The starting design is a 65-residue minibinder against LptC from Bacteroidota, the periplasmic protein of the ABC transporter that exports lipopolysaccharide.

Target sequence: MIRAFWVSMVLLLAAGCKNDLAEIEALNEQLRVDVETAKEVEILYSDSAQVRVRVTGPTMLYHLNRSEPEQEFPDGVNVEFFGPDGEVTSQLTALYGLRRQNKKEVVVRDSVVWKSVEGDTLETEELFWDERREKIYSNKFVVITRPDEVIYGHGFEADQDFSYSRINAIEGRIKVDNPDKQDNP

Starting binder sequence: MIIKLNLGKYRVIIDDPDLVPFPRRYNGKDYLIIYNENGKIIKVYTEEEIKEKKKSDKIIIELLD

The predicted pose of the binder on its target:
Amino acid sequence: MIRAFWVSMVLLLAAGCKNDLAEIEALNEQLRVDVETAKEVEILYSDSAQVRVRVTGPTMLYHLNRSEPEQEFPDGVNVEFFGPDGEVTSQLTALYGLRRQNKKEVVVRDSVVWKSVEGDTLETEELFWDERREKIYSNKFVVITRPDEVIYGHGFEADQDFSYSRINAIEGRIKVDNPDKQDNP
Amino acid sequence: MIIKLNLGKYRVIIDDPDLVPFPRRYNGKDYLIIYNENGKIIKVYTEEEIKEKKKSDKIIIELLD
């Protein structure tokens, strides 16, 4: 009676352990892919129970087979930045986006437009979001349109909410409160 | 930082910014795959585990619909 119970327990334990491990390893191999695809993506970045950033796009490709995995938005990307009161403070749109996982860096390209709720608009061909520093920057030509002026130059740097910004090398400034002067040099 | 993702019929809440969840259907069964920062699979939740588990140290899975 005791011997039969003891043998049954040992046999049960040995069989269970070996089969489970082999099946898990085989499943992981069968599930491996180089690229994951998601449609109609919405990603919310929150801090202290408050949404800070909302990222949306029609298509996201997650590239997995390298030392630097990448989240790619080949069909456009929209990014909304939120202030401490939970209101949107700025919006970024582009026709292409790429997030490098290990660097915590986003690059957006092609028809890049960044608009603040204060009425400022930035246009460029390429813009970076440094997630660690919470900074937006460009090393390219930028045009900033404000209600009363247009400023252009190379290099741009701002906080995520557009509360601080600068053009690194201003190349020109056009006042728009007197547009006839701009048209008649 | 808490990342919330809507992935089809799942909402996945991850309290680790280096982990990325993805649903996968394979041989007629649903899985939830967790990738690390290097794109390697570190955890796979089976369909049964998804339906029964609402907790882990860093991952909460909610079924939508």

The binder's first strand runs along target Ile43, Tyr45 and Ser46. Binder Val20, Phe22 and Tyr35 cover a patch around target Tyr62, while binder Arg24 and Asp18 form salt bridges with target Glu36 and Lys104, respectively. Binder Tyr26 rests against a target helix.

All structures and effects described here come from computation, not from experiment. Each mutant is made from, and compared with, the best design so far, called the baseline.

What happens on changing binder tyrosine 26 to alanine?

Result: Predicted affinity increases, and Ala26 joins the baseline. The tyrosine lay against target Leu27 and Gln30, whereas alanine makes no lasting contact. Binder Ile41, however, gains a backbone hydrogen bond to target Asn28, so removing the ring may let the binder settle better against the helix.

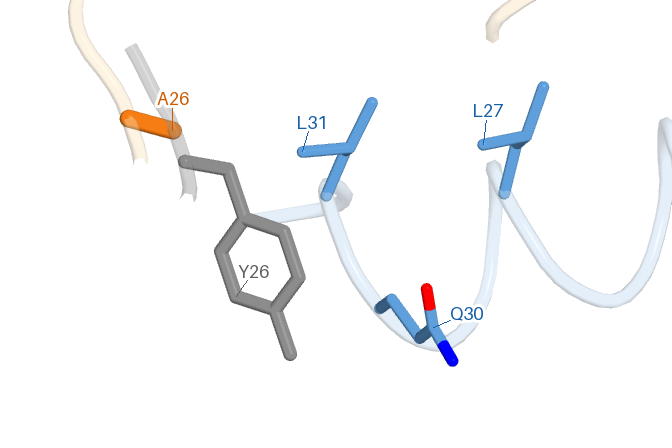
Tyrosine 26 (gray) to alanine (orange), with target Leu27, Gln30 and Leu31 in blue. Each close-up shows one of several predicted models, with close polar atoms joined by dashes; only those that persist from model to model count as bonds in the text.

How does isoleucine 41 to valine fare?

Result: The mutant underperforms in silico. Besides its backbone hydrogen bond, Ile41 nestled against target Asn28 and Leu31; with valine, the binder cannot be placed reliably. The extra carbon of isoleucine probably helps fill the space against the helix.

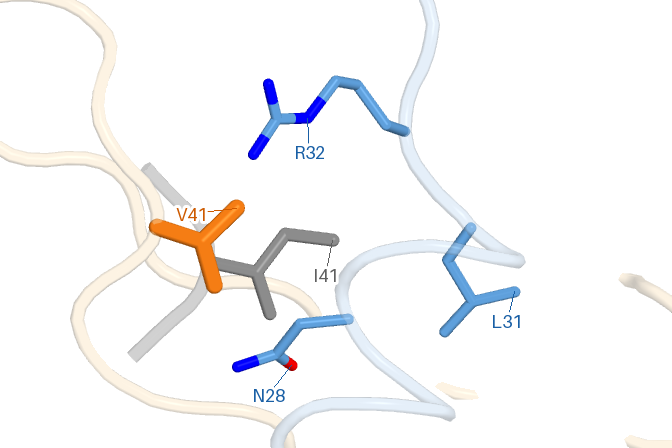
Isoleucine 41 to valine, beside target Asn28, Leu31 and Arg32.

What does isoleucine 3 to tyrosine do?

Result: The substitution is predicted to be neutral and is not kept. Isoleucine grazed target Ile43 and Leu44, and tyrosine grazes target Leu44 and Arg99, apparently trading one marginal contact for another.

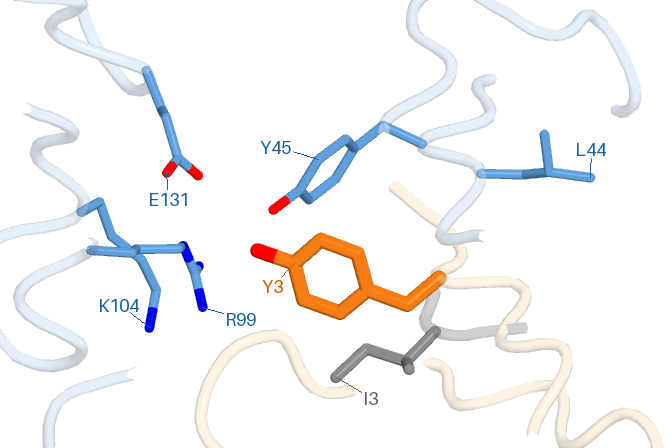
Isoleucine 3 to tyrosine near target Leu44, Tyr45 and Arg99, with the old binder laid onto the new pose.

What follows from combining isoleucine 2 to leucine, isoleucine 3 to asparagine and tyrosine 35 to isoleucine?

Result: This mutant is expected to be a far weaker binder, and its position on the target is uncertain. Ile2 had leaned on target Ser46, and Ile3 made only light contact. Tyr35 hydrogen-bonded to target Glu36 and lay against target Tyr62 and Leu64. Losing its hydroxyl and ring is a plausible cause, though the three substitutions cannot be separated.

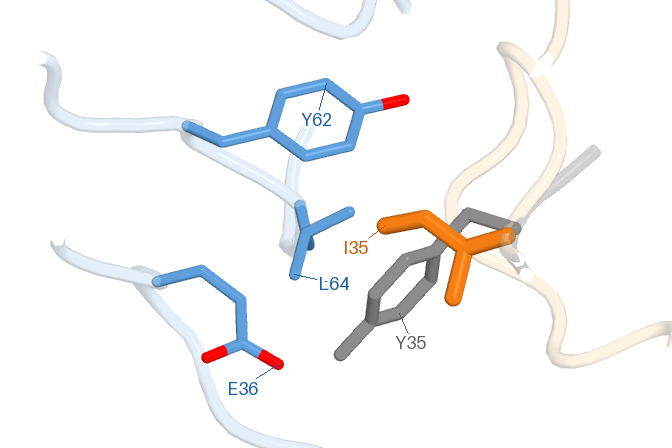
Tyrosine 35 to isoleucine near target Glu36, Tyr62 and Leu64, with the mutant laid onto the earlier pose.

What is the effect of aspartate 18 to phenylalanine?

Result: The modelled interaction gets weaker. Aspartate only brushed target Gln101, while phenylalanine makes a backbone hydrogen bond to it and rests on target Lys104. These contacts do not explain the loss, although removing a negative charge near that lysine may contribute.

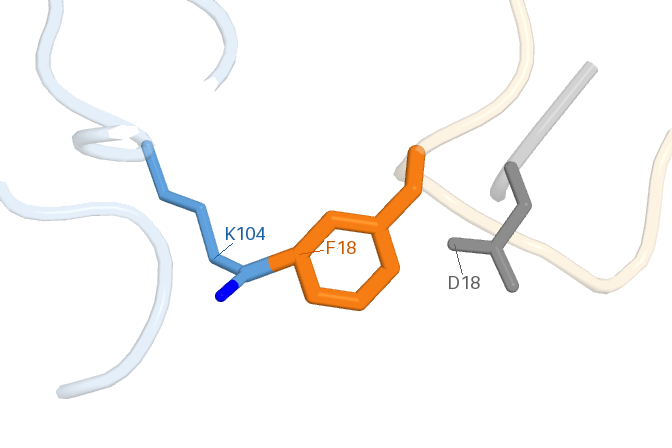
Aspartate 18 to phenylalanine, beside target Lys104.

How does the design respond to lysine 4 to tryptophan?

Result: It outperforms the baseline in silico, and Trp4 is carried forward. Both side chains merely skim target Glu42 and Ile43, so local contacts offer no explanation. Elsewhere, binder Val44 now meets target Leu27, which suggests a shift in how the binder sits.

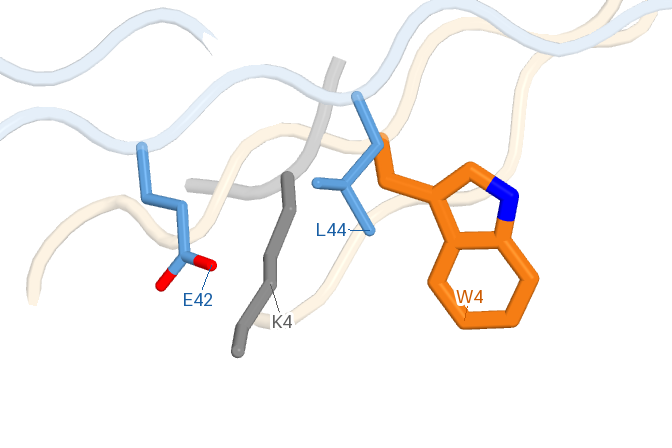
Lysine 4 to tryptophan, beside target Glu42 and Leu44.

What comes of arginine 24 to asparagine, asparagine 38 to tryptophan and valine 44 to leucine together?

Result: Predicted affinity decreases. Asn24 hydrogen-bonds to target Glu36 but cannot reproduce the arginine's salt bridge, and binder Ile41 loses its hydrogen bond to target Asn28 and its contact with target Leu31. These losses may outweigh the new packing of Trp38 on target Asn102 and of Leu44 on target Glu23 and Ile24, but no single substitution can be blamed.

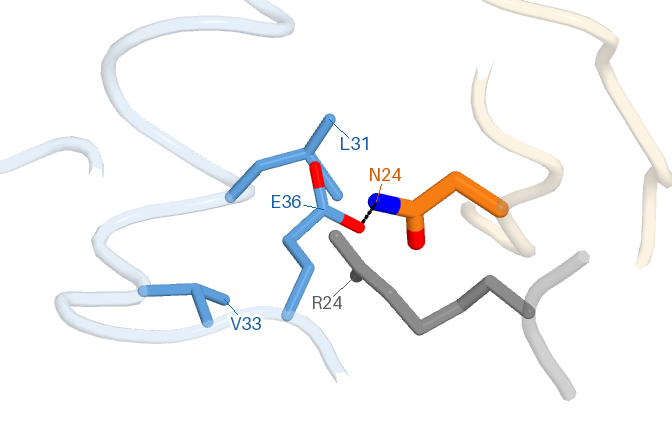
Arginine 24 to asparagine, with target Leu31, Val33 and Glu36.

What does leucine 7 to glutamate do?

Result: Predicted affinity is about unchanged, so the baseline stays. Leucine hardly reached target Ala38, whereas glutamate lies against target Lys39 and pairs with its backbone. An added hydrogen bond need not bring a net gain, perhaps because polar groups must give up water to form it.

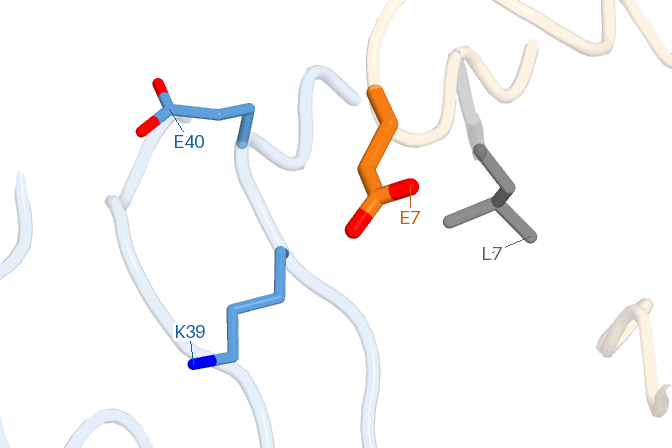
Leucine 7 to glutamate near target Lys39 and Glu40, with the old binder laid onto the new pose.

How does asparagine 36 to leucine fare?

Result: It is predicted to be strongly deleterious, and no dependable binding mode emerges. The asparagine's faint contacts with target Tyr62 and Gln101 do not account for this. Asparagine often stabilizes turns, so it may be shaping the binder's own loop.

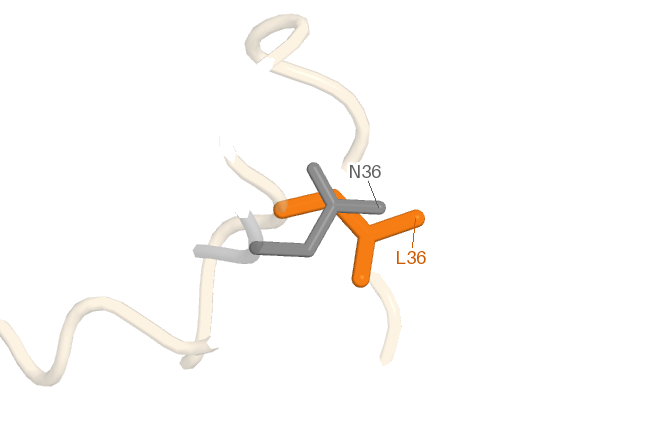
Asparagine 36 to leucine, with no target residue close enough to draw.

What happens with methionine 1 to leucine, isoleucine 3 to methionine and phenylalanine 22 to leucine?

Result: A weaker binder is expected. Leu1 and Met3 both settle on target Tyr45, but binder Val44 leaves target Leu27. Phe22 spanned target Glu36, Thr37, Ala38, Met60 and Tyr62, of which leucine retains only Glu36 and Tyr62. That reduced coverage is a likely contributor, though it is not tested alone.

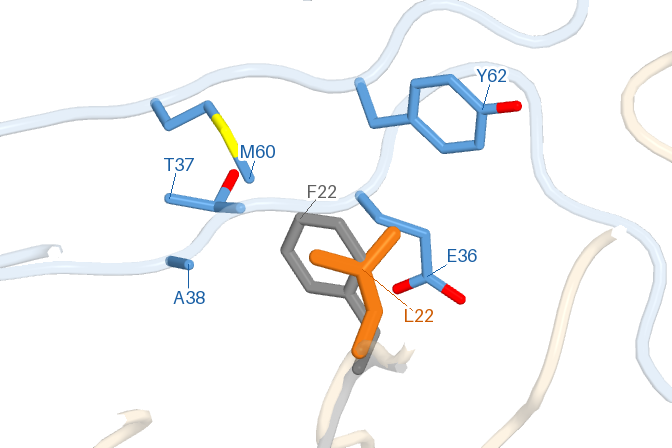
Phenylalanine 22 to leucine, with target Glu36, Thr37, Ala38, Met60 and Tyr62.

What about asparagine 6 to threonine, phenylalanine 22 to isoleucine and alanine 26 to tyrosine?

Result: The combination underperforms in silico. Thr6 gains hydrogen bonding to target Glu42, but Ile22, like leucine, loses target Thr37, Ala38 and Met60. Tyr26, now against target Leu31, also undoes an earlier favorable substitution. Either of these two could offset the new bonding.

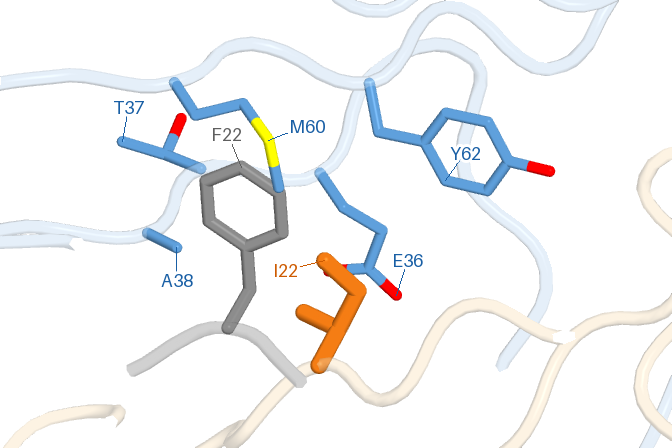
Phenylalanine 22 to isoleucine, with target Glu36, Thr37, Ala38, Met60 and Tyr62.

What is the joint effect of asparagine 38 to serine, glycine 39 to glutamate and isoleucine 42 to leucine?

Result: The modelled interaction gets much weaker, leaving no trustworthy pose. Asn38 and Ile42 touched the target only lightly, while Gly39 made a backbone hydrogen bond to target Arg32. Glycine allows backbone angles that other residues resist, so replacing it may distort the loop, although the other substitutions could contribute.

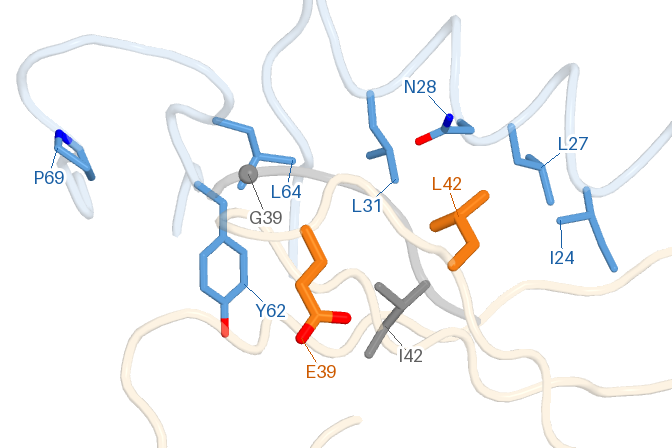
Isoleucine 42 to leucine and glycine 39 to glutamate, with target residues including Ile24, Leu31, Leu64 and Pro69.

What does glycine 39 to tyrosine do on its own?

Result: Predicted affinity decreases sharply, and again the binder has no reliable placement. Replacing this glycine is thus enough to do the damage. A need for its flexibility or small size would fit both the tyrosine and the glutamate mutants.

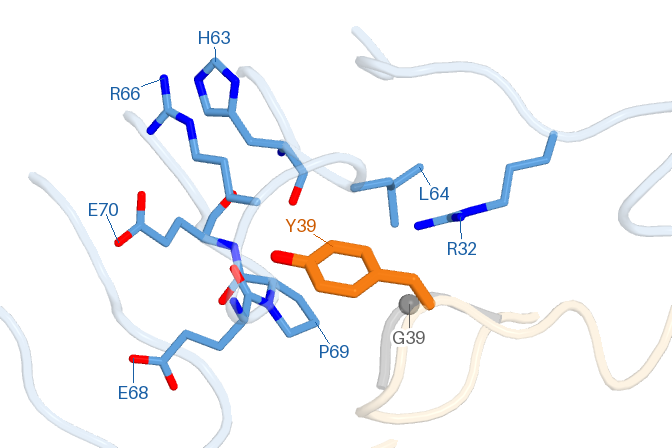
Glycine 39 to tyrosine near target Arg32, Leu64 and Pro69, with the mutant laid onto the earlier pose.

How does isoleucine 3 to valine fare?

Result: It performs on a par with the baseline in silico and is not adopted. Both residues just brush target Ile43 and Leu44. As with tyrosine, side-chain size seems to matter little here.

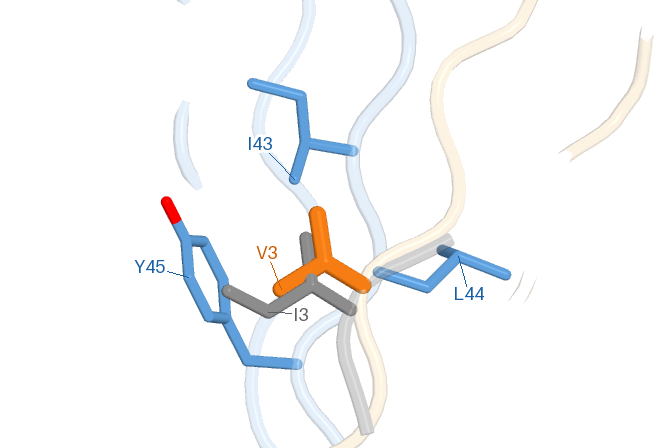
Isoleucine 3 to valine, beside target Ile43, Leu44 and Tyr45.

What follows from lysine 40 to arginine?

Result: The modelled interaction holds about steady, and Lys40 stays. Lysine sat near the like charge of target Arg32, while arginine rests on target Asn28. The positive charge is conserved, which may be why little changes.

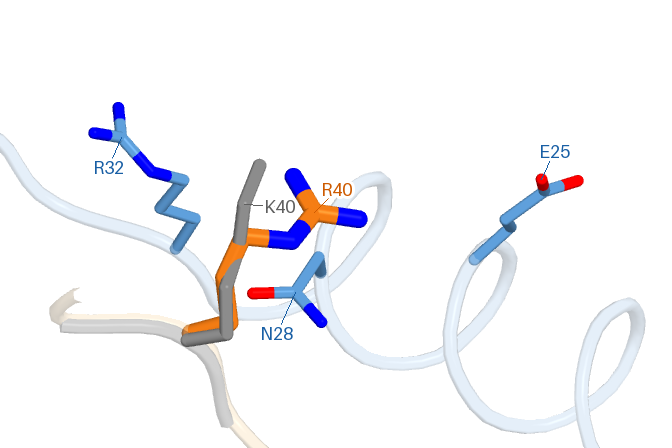
Lysine 40 to arginine, with target Glu25, Asn28 and Arg32.

What is the effect of phenylalanine 22 to methionine?

Result: The substitution is predicted to be beneficial, and Met22 enters the baseline. Methionine keeps the ring's contacts with target Glu36, Thr37, Ala38, Met60 and Tyr62, so the gain involves no new partner. Its flexible, unbranched chain may fit this surface better than a rigid ring while reaching farther than leucine or isoleucine.

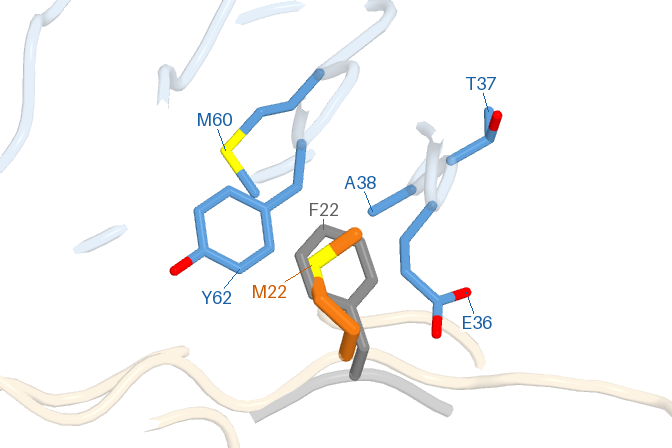
Phenylalanine 22 to methionine, with target Glu36, Thr37, Ala38, Met60 and Tyr62.

What comes of leucine 5 to proline, valine 20 to aspartate and methionine 22 to phenylalanine?

Result: The mutant is expected to be a much weaker binder and finds no convincing pose. Leu5 paired with the backbone of target Glu42, and proline, lacking an amide hydrogen, suits strand pairing poorly. Aspartate puts a charge where Val20 lay on the ring of target Tyr62, and Phe22 reverses the preceding gain. All three may contribute.

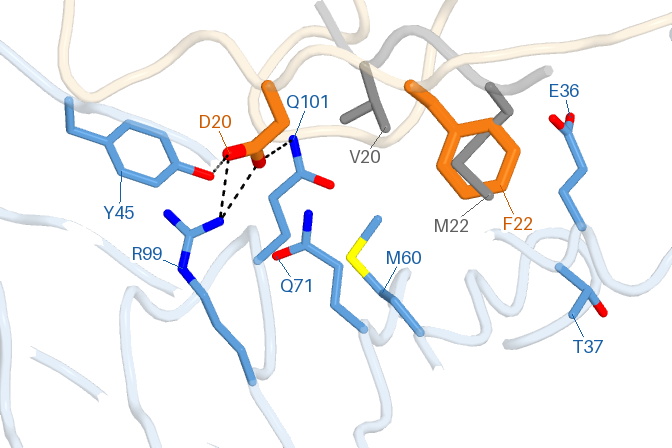
Methionine 22 to phenylalanine and valine 20 to aspartate, with target residues including Glu36, Met60 and Gln101.

What happens with asparagine 6 to isoleucine, leucine 7 to glutamate and glutamate 37 to histidine?

Result: Predicted affinity increases greatly, and all three substitutions are kept. Ile6 gives up the asparagine's hydrogen bond to target Glu42 and lightly touches target Ala38, Lys39 and Glu40. Glu7 pairs with the backbone of target Lys39 and Glu40 and lies against that lysine, where leucine only grazed target Ala38. His37 retains a backbone hydrogen bond to target Asn102. Extended strand pairing may explain the gain, but Glu7 alone was neutral in an earlier baseline, so the credit belongs to the combination.

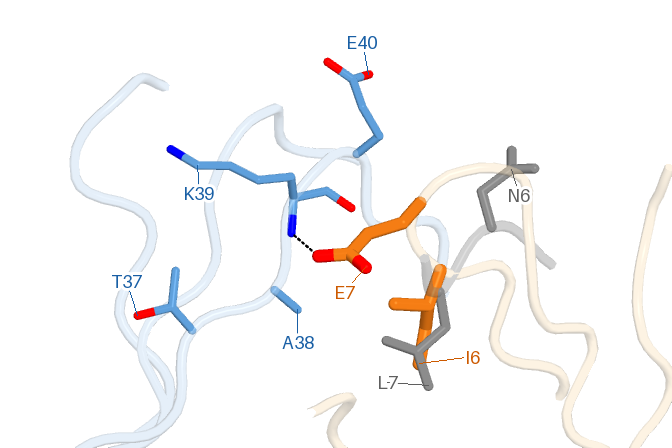
Leucine 7 to glutamate and asparagine 6 to isoleucine near target Thr37, Ala38, Lys39 and Glu40, with the old binder laid onto the new pose.

This mutant is the best design overall. It carries Trp4, Ile6, Glu7, Met22, Ala26 and His37, has a confidently modelled interface, and is expected to be a far stronger binder than the starting design.

Final binder sequence: MIIWLIEGKYRVIIDDPDLVPMPRRANGKDYLIIYNHNGKIIKVYTEEEIKEKKKSDKIIIELLD

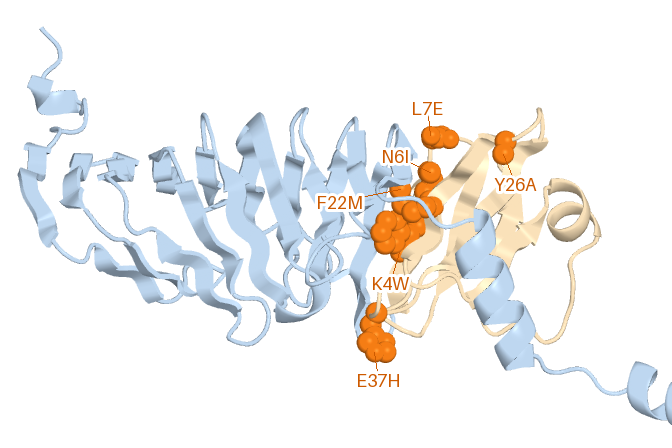
The final complex, with the target pale blue, the binder pale orange and side chains that differ from the start as orange spheres.

The predictions favor a binder that pairs its backbone with the target from Lys39 to Ser46, here through binder Met1, Ile3, Leu5 and Glu7. That stretch appears to need residues compatible with strand pairing, which argues against proline. Binder position 3 tolerates valine or tyrosine, and position 4 prefers tryptophan to lysine; in the final model its ring covers target Val41, Ile43 and Met60. Binder Ile6, Glu7 and His37 are favored as a set.

Around target Met60 and Tyr62, the predictions favor nonpolar cover, with valine at binder position 20 and the long, flexible methionine at 22. Target Glu36 is served by a salt bridge from binder Arg24 and a hydrogen bond from binder Tyr35. Along the target helix, a small residue at binder position 26 and isoleucine at 41 do best.

Single substitutions argue for keeping binder Gly39, Asn36 and Asp18 and avoiding bulky hydrophobic replacements in these loops, even where contact is slight. Less directly, the combined mutants warn against a charge at binder position 20, a branched aliphatic residue at 22, and the loss of Arg24 or Tyr35.